The binder covered a patch of strands and loops on a cupin 2 conserved barrel domain-containing protein, where aromatic, aliphatic and charged side chains lay close together. All structures and binding outcomes here were computed, not measured.

Target sequence: MEVFKITRVYVDAHGESHFEEIAKPLRSVGEIGFLSEPEEVESIIFRKVLPTYDYDFHTAPARQFIVLLDGEIEIETSLGKKRQFKASDILLVEDTTGKGHRTKNLIPAVRSSIFITLKAKAEE

The starting design, the first lead, was an 86-residue minibinder with three helices: NLRGLRRLTQAEILRQLRRLIRNVERELRRVLREAERSGIPNRERDEYIRLLQEALRELRRMLREAEGATDEGISDEIQYIMVNQV

Backbone model:
Amino acid sequence: MEVFKITRVYVDAHGESHFEEIAKPLRSVGEIGFLSEPEEVESIIFRKVLPTYDYDFHTAPARQFIVLLDGEIEIETSLGKKRQFKASDILLVEDTTGKGHRTKNLIPAVRSSIFITLKAKAEE
Amino acid sequence: NLRGLRRLTQAEILRQLRRLIRNVERELRRVLREAERSGIPNRERDEYIRLLQEALRELRRMLREAEGATDEGISDEIQYIMVNQV
């Protein structure tokens, strides 16, 4: 089965943020290749951030996919776990409550990314 | 509203702006000292210095505006910029 790998940031029942590797399933569509199921979105935001970007602990403002186009970042979750991400990495940031996460640039250059805001999940 | 994005409090915005300003100031000092030590013209470095100076000017403008706002008065522009810093 073909998959599209994504790193997820989520919050647990105790308010701590964590990393998780998730995989979007891809279905064969003949000679065209492989597609996921469509995802409904609210908006898309194109952004550039300052070379010195270092944003203190904060929750995600909404469930968002983040497409990294250049540069490198470090994300720190609330229990101190750190991971680095670079161009072509895709994140799903969903820690909309709790202690949040911290993000900083690792390369002192303007960094480009795309934020894709998802619709809120229905409560389960 | 901000199209489903949560608004930040004034306190969160001020905290993050002050942190961002401090980081830009530190980097600007570092690059200016390196330029002085080098003594050699460098177009890319000069452009970087201009970028940092402009960023600092804009962040300071936002800070003054946010500090002068009432508890409910943070502009949608500042909210939009700050909430999309994830």
């Amino acid at each position: 089965m073909e998959v599209f790998k994504i790193t997820r940031v989520y919050v647990d029942a105790h308010g701590e943020s964590h990393f998780e590797e998730i995989a979007k399933p891809l279905r064969s569509v003949g000679e065209i290749g492989f597609l996921s199921e469509p995802e409904e979105v609210e908006s898309i935001i194109f952004r550039k951030v300052l070379p010195t970007y270092d944003y203190d602990f904060h929750t995600a403002p909404a469930r968002q996919f983040i497409v990294l186009l250049d540069g490198e970042i470090e994300i720190e979750t609330s229990l101190g776990k750190k991971r680095q991400f670079k161009a072509s990495d895709i994140l799903l940031v969903e820690d909309t409550t709790g202690k949040g996460h911290r993000t900083k640039n690792l390369i002192p250059a303007v960094r480009s990314s795309i934020f894709i805001t998802l619709k809120a999940k229905a409560e389960e | 509203n901000l199209r489903g994005l949560r608004r930040l409090t004034q306190a969160e915005i001020l905290r993050q702006l002050r942190r961002l300003i401090r980081n830009v100031e530190r980097e600007l000092r570092r690059v200016l000292r390196e330029a002085e030590r080098s003594g050699i013209p460098n177009r890319e470095r000069d452009e970087y210095i201009r970028l940092l100076q402009e960023a600092l000017r804009e962040l300071r403008r936002m800070l003054r505006e946010a500090e002068g706002a009432t508890d409910e008065g943070i502009s949608d522009e500042i909210q939009y910029i700050m909430v999309n810093q994830v």

## Trial 1

The binder replacements R6F and E27Y were predicted to weaken binding. Loop residue R6 had hydrogen-bonded to target T59 and P61, and E27 in helix 1 had rested against target T52. The model could not place the variant confidently, leaving the cause open.

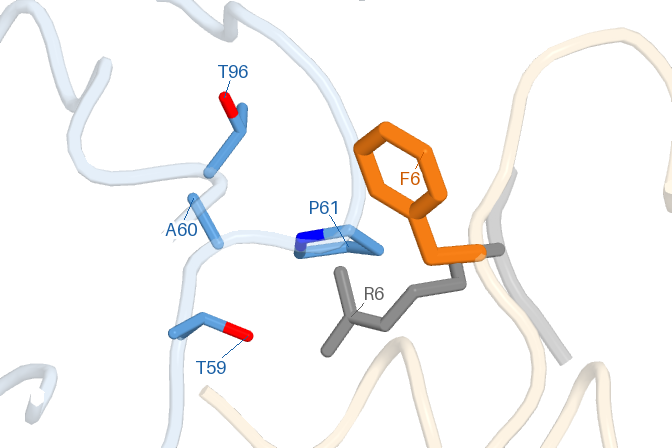
R6F near target T59 and P61, with the old side chain gray, the new one orange and target residues blue. Here and below, any dashes link polar atoms that lie close in one sampled model; the description keeps to bonds found in a majority of the models.

## Trial 2

With N23H and V86Y, the design was less likely to bind, by the model. N23 in helix 1 had only grazed the target, whereas the C-terminal V86 had sat against target I66 and F115. Tyrosine may have been too bulky there, but no reliable pose emerged.

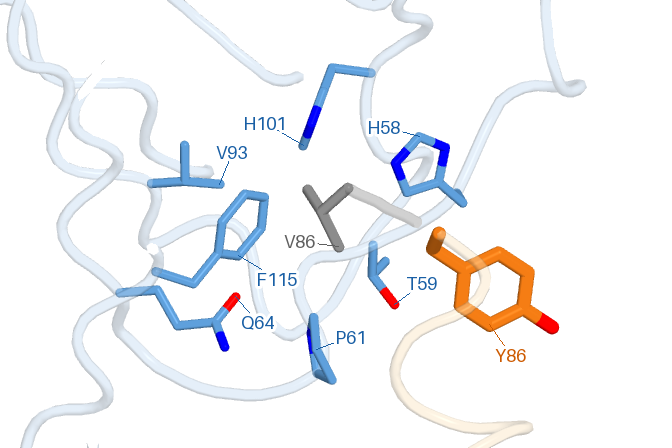
V86Y with target H58, Q64 and F115.

## Trial 3

Y48L and Y80Q left predicted binding about the same. Y48 in helix 2 had leaned on target P51, and Y80 in helix 3 on target I45. Neither ring appeared essential, though the variant's uncertain placement made this weak evidence.

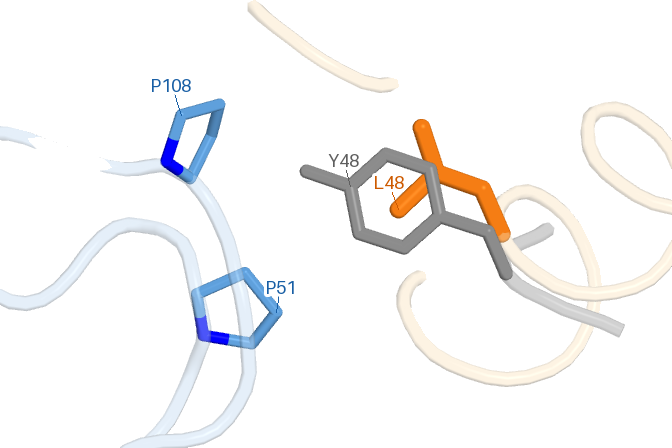
Y48L beside target P51 and P108.

## Trial 4

Q16M and L51K were predicted to destabilize the complex. Q16 in helix 1 had hydrogen-bonded to the backbone of target D56, which methionine's side chain could not readily do. Lysine brought charge to helix 2 where leucine had met the nonpolar target P51 and V110. Either could have mattered, and the new pose was unresolved.

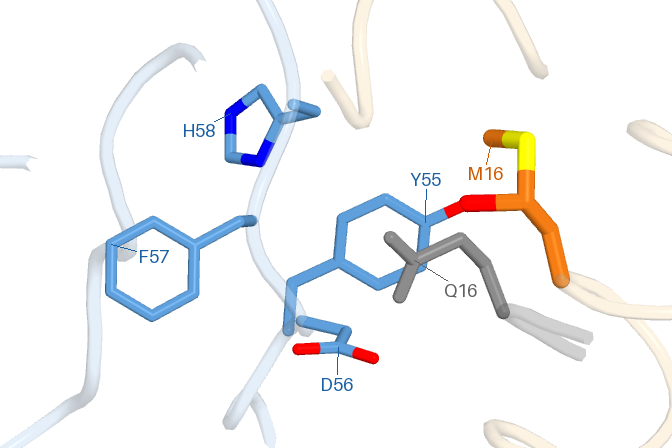
Q16M near target Y55, D56 and F57.

## Trial 5

R3E with R19K was predicted to bind about as well as the current lead. Loop position 3 lost only marginal contacts. In helix 1, lysine kept arginine's salt bridge to target D54, lost its bond to that residue's backbone and added a bridge to target D56. Binder L20 also met target Y55. Keeping the positive charge seemed sufficient.

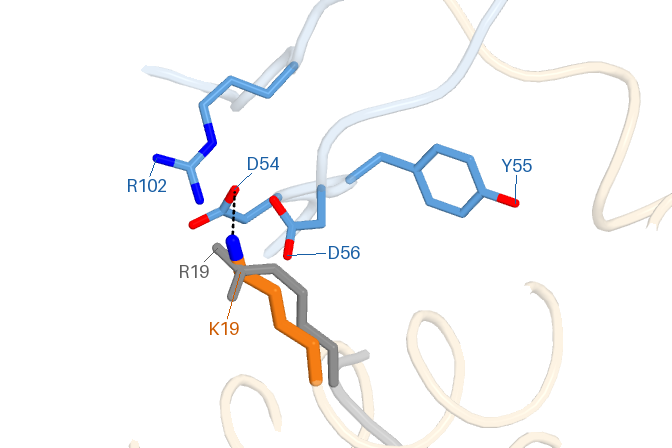
R19K with target D54, D56 and R102.

## Trial 6

Predicted binding was essentially unchanged by E27A and Q85L. Binder E27 had touched target T52, and Q85 in the tail had lain against target Y53 and Y55. Leucine might have preserved that packing, but the pose was too uncertain to tell.

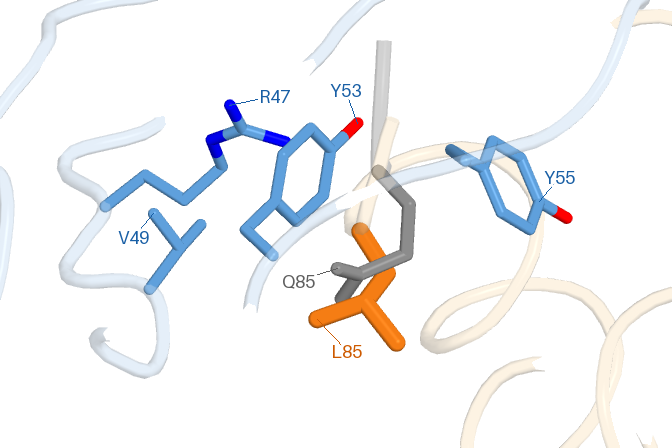
Q85L near target Y53 and Y55.

## Trial 7

V83A was predicted to stabilize the complex and entered the current lead. Valine in helix 3 had only brushed target P61, while alanine settled against it. Binder L20 gained contact with target Y55 and binder N84 bonded to target Q64, although binder L51 left target P51. The smaller side chain probably allowed a closer fit.

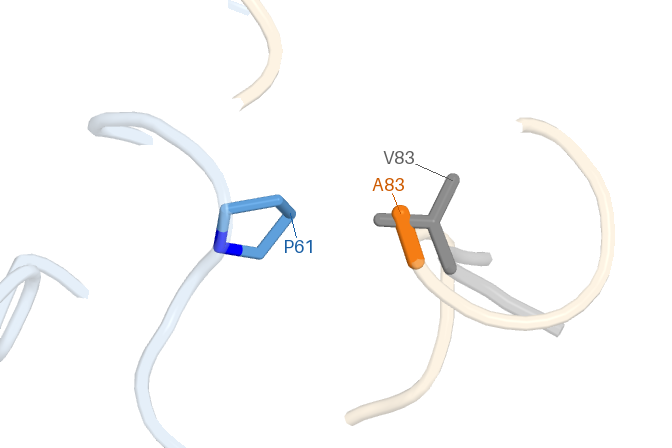
V83A beside target P61.

## Trial 8

R19K and L20K together were predicted to bind worse, with no dependable pose. Lysine at 19 had been tolerated in trial 5, so suspicion fell on L20K, which put charge where helix 1 had met the ring of target Y55.

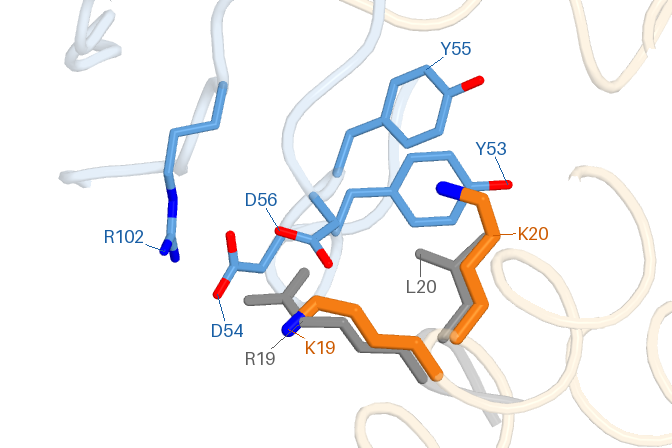
R19K and L20K near target D54, Y55 and D56.

## Trial 9

R19D made binding less likely, by the model. Arginine had formed a salt bridge with target D54 and lain against target D56. No trustworthy pose was obtained, but repulsion from these two aspartates was a plausible cause.

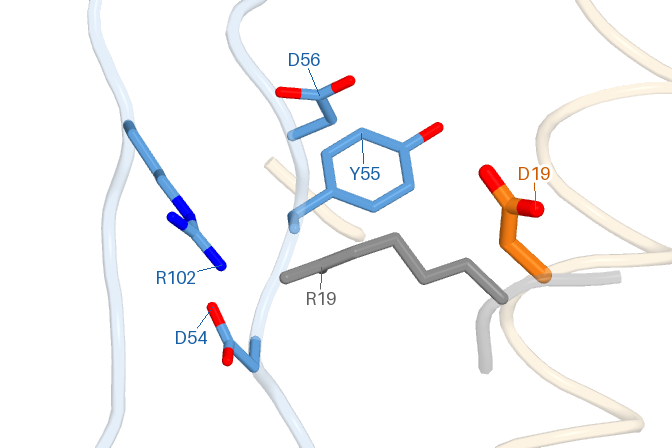
R19D with target D54, D56 and R102.

## Trial 10

Y48Q and V86I were predicted to destabilize the complex. Binder Y48 had covered target P51, and binder V86 had fitted against target I66, T103 and F115 while making backbone hydrogen bonds. Without a settled pose, the lost ring and the larger terminal residue could not be told apart as causes.

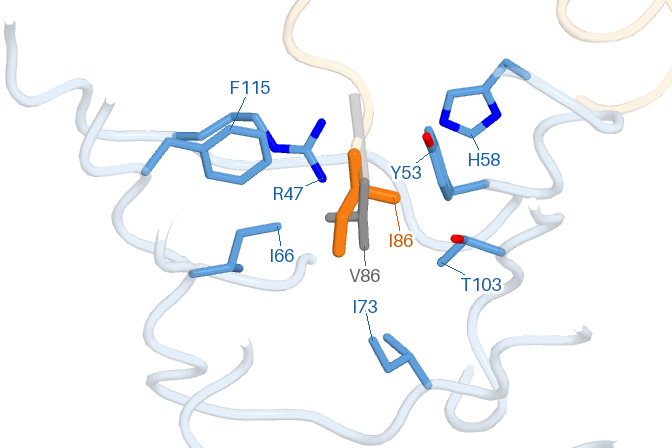
V86I among target I66, T103 and F115.

## Trial 11

The model rated R15Q with L20H less likely to bind. Glutamine could not reproduce the salt bridge from helix 1 to target D56, and histidine was more polar than the leucine beside target Y55. Both were possible causes, as the variant's position remained unclear.

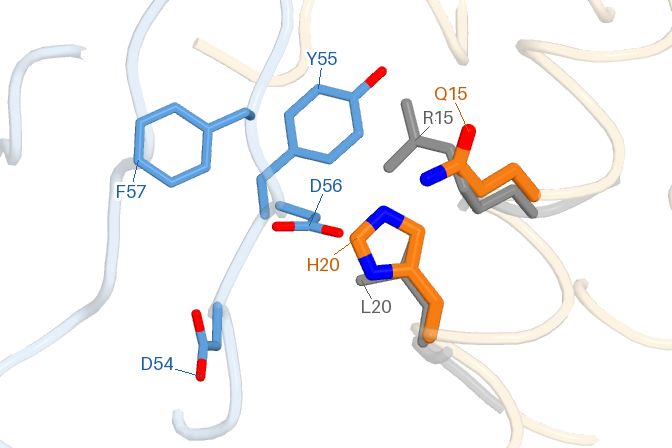
L20H and R15Q near target Y55, D56 and F57.

## Trial 12

Y48N and V86A were predicted to bind worse. Both shrank side chains that had made nonpolar contacts, the first with target P51 and the second with target I66 and F115. Lost packing was a reasonable guess, with no firm pose to check it against.

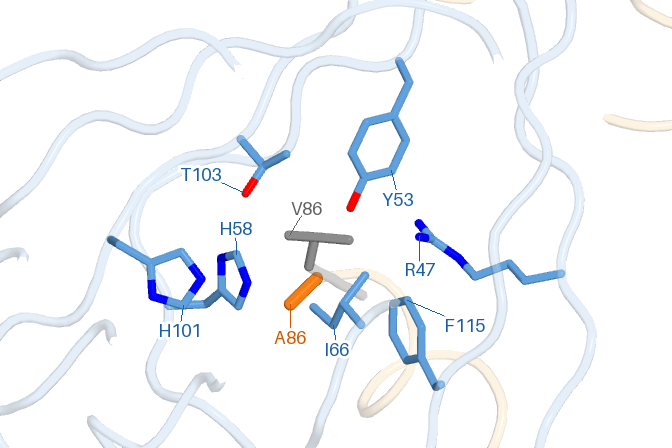
V86A near target I66, T103 and F115.

## Trial 13

V86E was predicted to bind better and was carried forward. Glutamate kept valine's contacts with target I66, T103 and F115, and added salt bridges to target R47 and R111 and hydrogen bonds to target S113 and H101. Binder N84 lost its bond to target Q64. The site had looked hydrophobic from valine's contacts, but its arginines apparently rewarded an acid long enough to reach them.

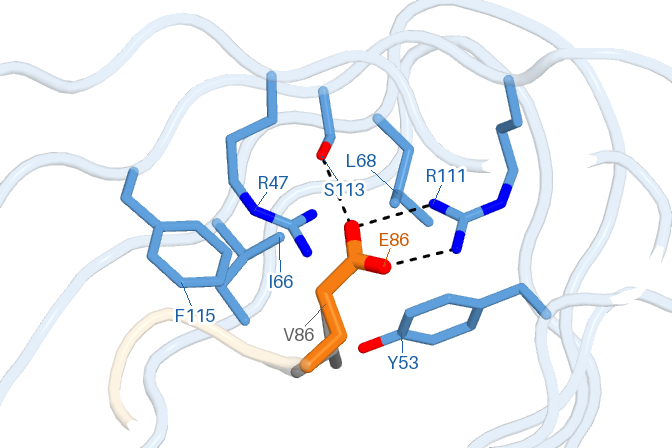
V86E with target R47, R111, S113 and F115.

## Trial 14

L63F and E86V were predicted to destabilize the complex. Position 63 in helix 2 made no lasting target contact either way. Valine still touched target I66 and F115 but gave up both salt bridges and the bond to target S113, the likelier explanation given trial 13.

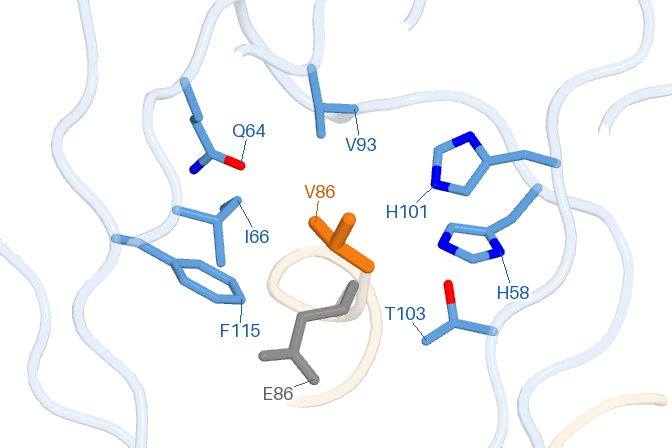
E86V near target I66, T103 and F115.

## Trial 15

Q85N with E86H was predicted to bind far worse. Asparagine, like glutamine, contacted target R47, Y53 and Y55. Histidine, however, left target I66 and T103 for target H58, P61, Q64 and V93, and formed neither salt bridge. Losing the acidic anchor probably accounted for much of the drop.

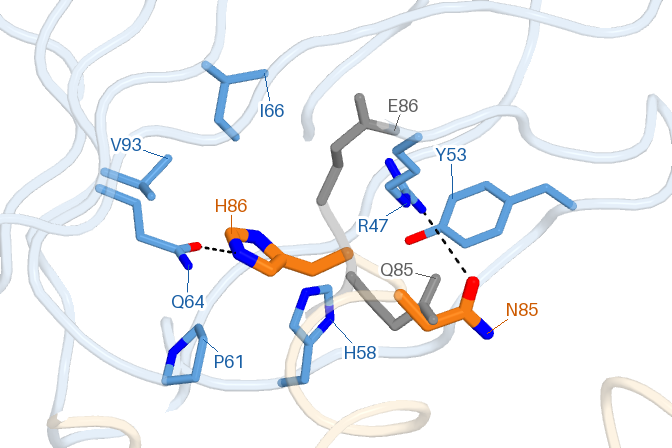
E86H and Q85N with target R47, Y53, H58 and Q64.

## Trial 16

R6P and M82F made binding more likely, by the model, and both were kept. Proline traded a hydrogen bond to target T59 for contact with target P61. In helix 3, phenylalanine retained methionine's packing and backbone bond with target Y55, and binder L51 gained contact with target V110. A stiffer loop or ring-to-ring contact could have helped, but neither replacement was tried alone.

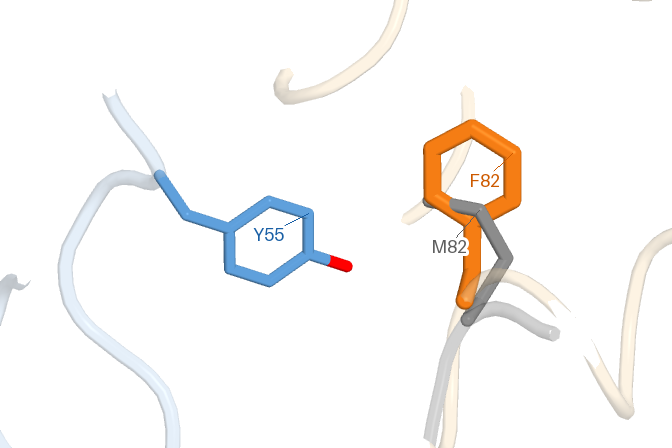
M82F beside target Y55.

## Trial 17

A66V and N84Y were predicted to stabilize the complex and joined the current lead. Position 66 in helix 2 had no stable target contact before or after. In the tail, tyrosine kept the backbone bond to target R47 and extended asparagine's contact with target F115 to target I45 and P61. Covering this nonpolar patch was the likelier benefit, though an indirect effect of A66V remained possible.

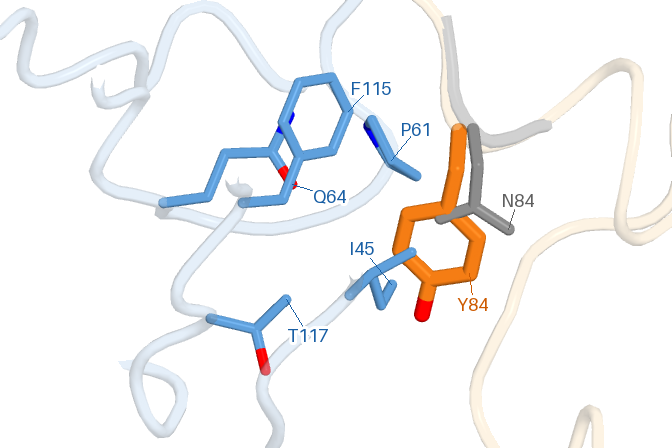
N84Y among target I45, P61 and F115.

## Trial 18

The pair A55G and L59Y, both in helix 2, was predicted to bind better and was retained. Glycine largely lost alanine's contact with target L50, while tyrosine engaged that residue, which leucine had only skimmed. Binder L51 and L52 gained contacts with target L50 and P51 respectively, and binder Q16 bonded to the backbone of target F57, though the tail lost some contact. The small and large side chains may together have seated the helix better.

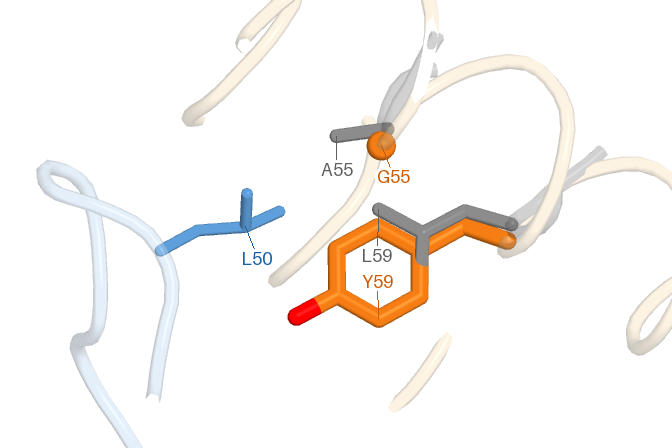
A55G and L59Y around target L50.

## Trial 19

R15E and R19Y were predicted to bind worse. Glutamate turned the salt bridge with target D56 into a meeting of like charges. Tyrosine hydrogen-bonded to target D54 and R102 but lost arginine's bridge to D54. Helix 1 again seemed to need positive charge here.

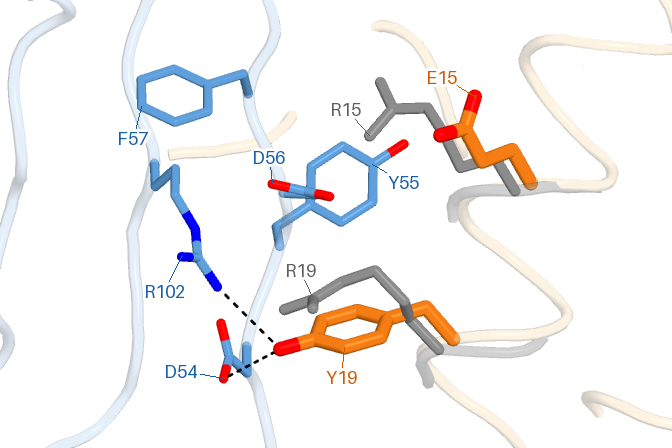
R19Y and R15E with target D54, D56 and R102.

## The final design

The best design came from trial 18 and carried R6P, A55G, L59Y, A66V, M82F, V83A, N84Y and V86E. It was predicted to bind far better than the start, with a confidently modelled interface.

Final sequence: NLRGLPRLTQAEILRQLRRLIRNVERELRRVLREAERSGIPNRERDEYIRLLQEGLREYRRMLREVEGATDEGISDEIQYIFAYQE

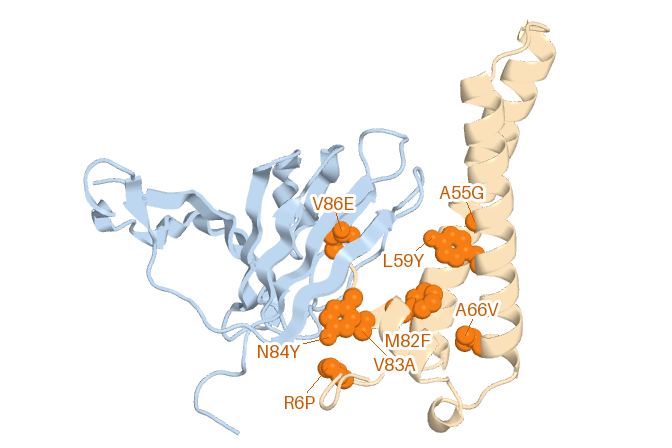
The final complex, with the target pale blue, the binder pale orange and side chains that differ from the start as orange spheres.

## What the target wants

The predictions favored two charged anchors. One was glutamate at binder position 86, reaching target R47 and R111 while lying against I66 and F115. The other was positive charge at binder positions 15 and 19, facing target D56 and D54, with Q16 bonding to the target backbone nearby.

Around these, the model preferred nonpolar contact: binder L20 and F82 against target Y55, binder Y84 over target I45, P61 and F115, and binder Y48, L51, L52 and Y59 along target L50 and P51. Compact residues at binder positions 6 and 83 suited the approach to target P61. Only V83A and V86E were shown to help individually, so the other preferences were less certain.

The predictions argued against acids facing target D54 and D56, against giving up the terminal glutamate and, more tentatively, against charged or polar side chains at binder positions 20 and 51.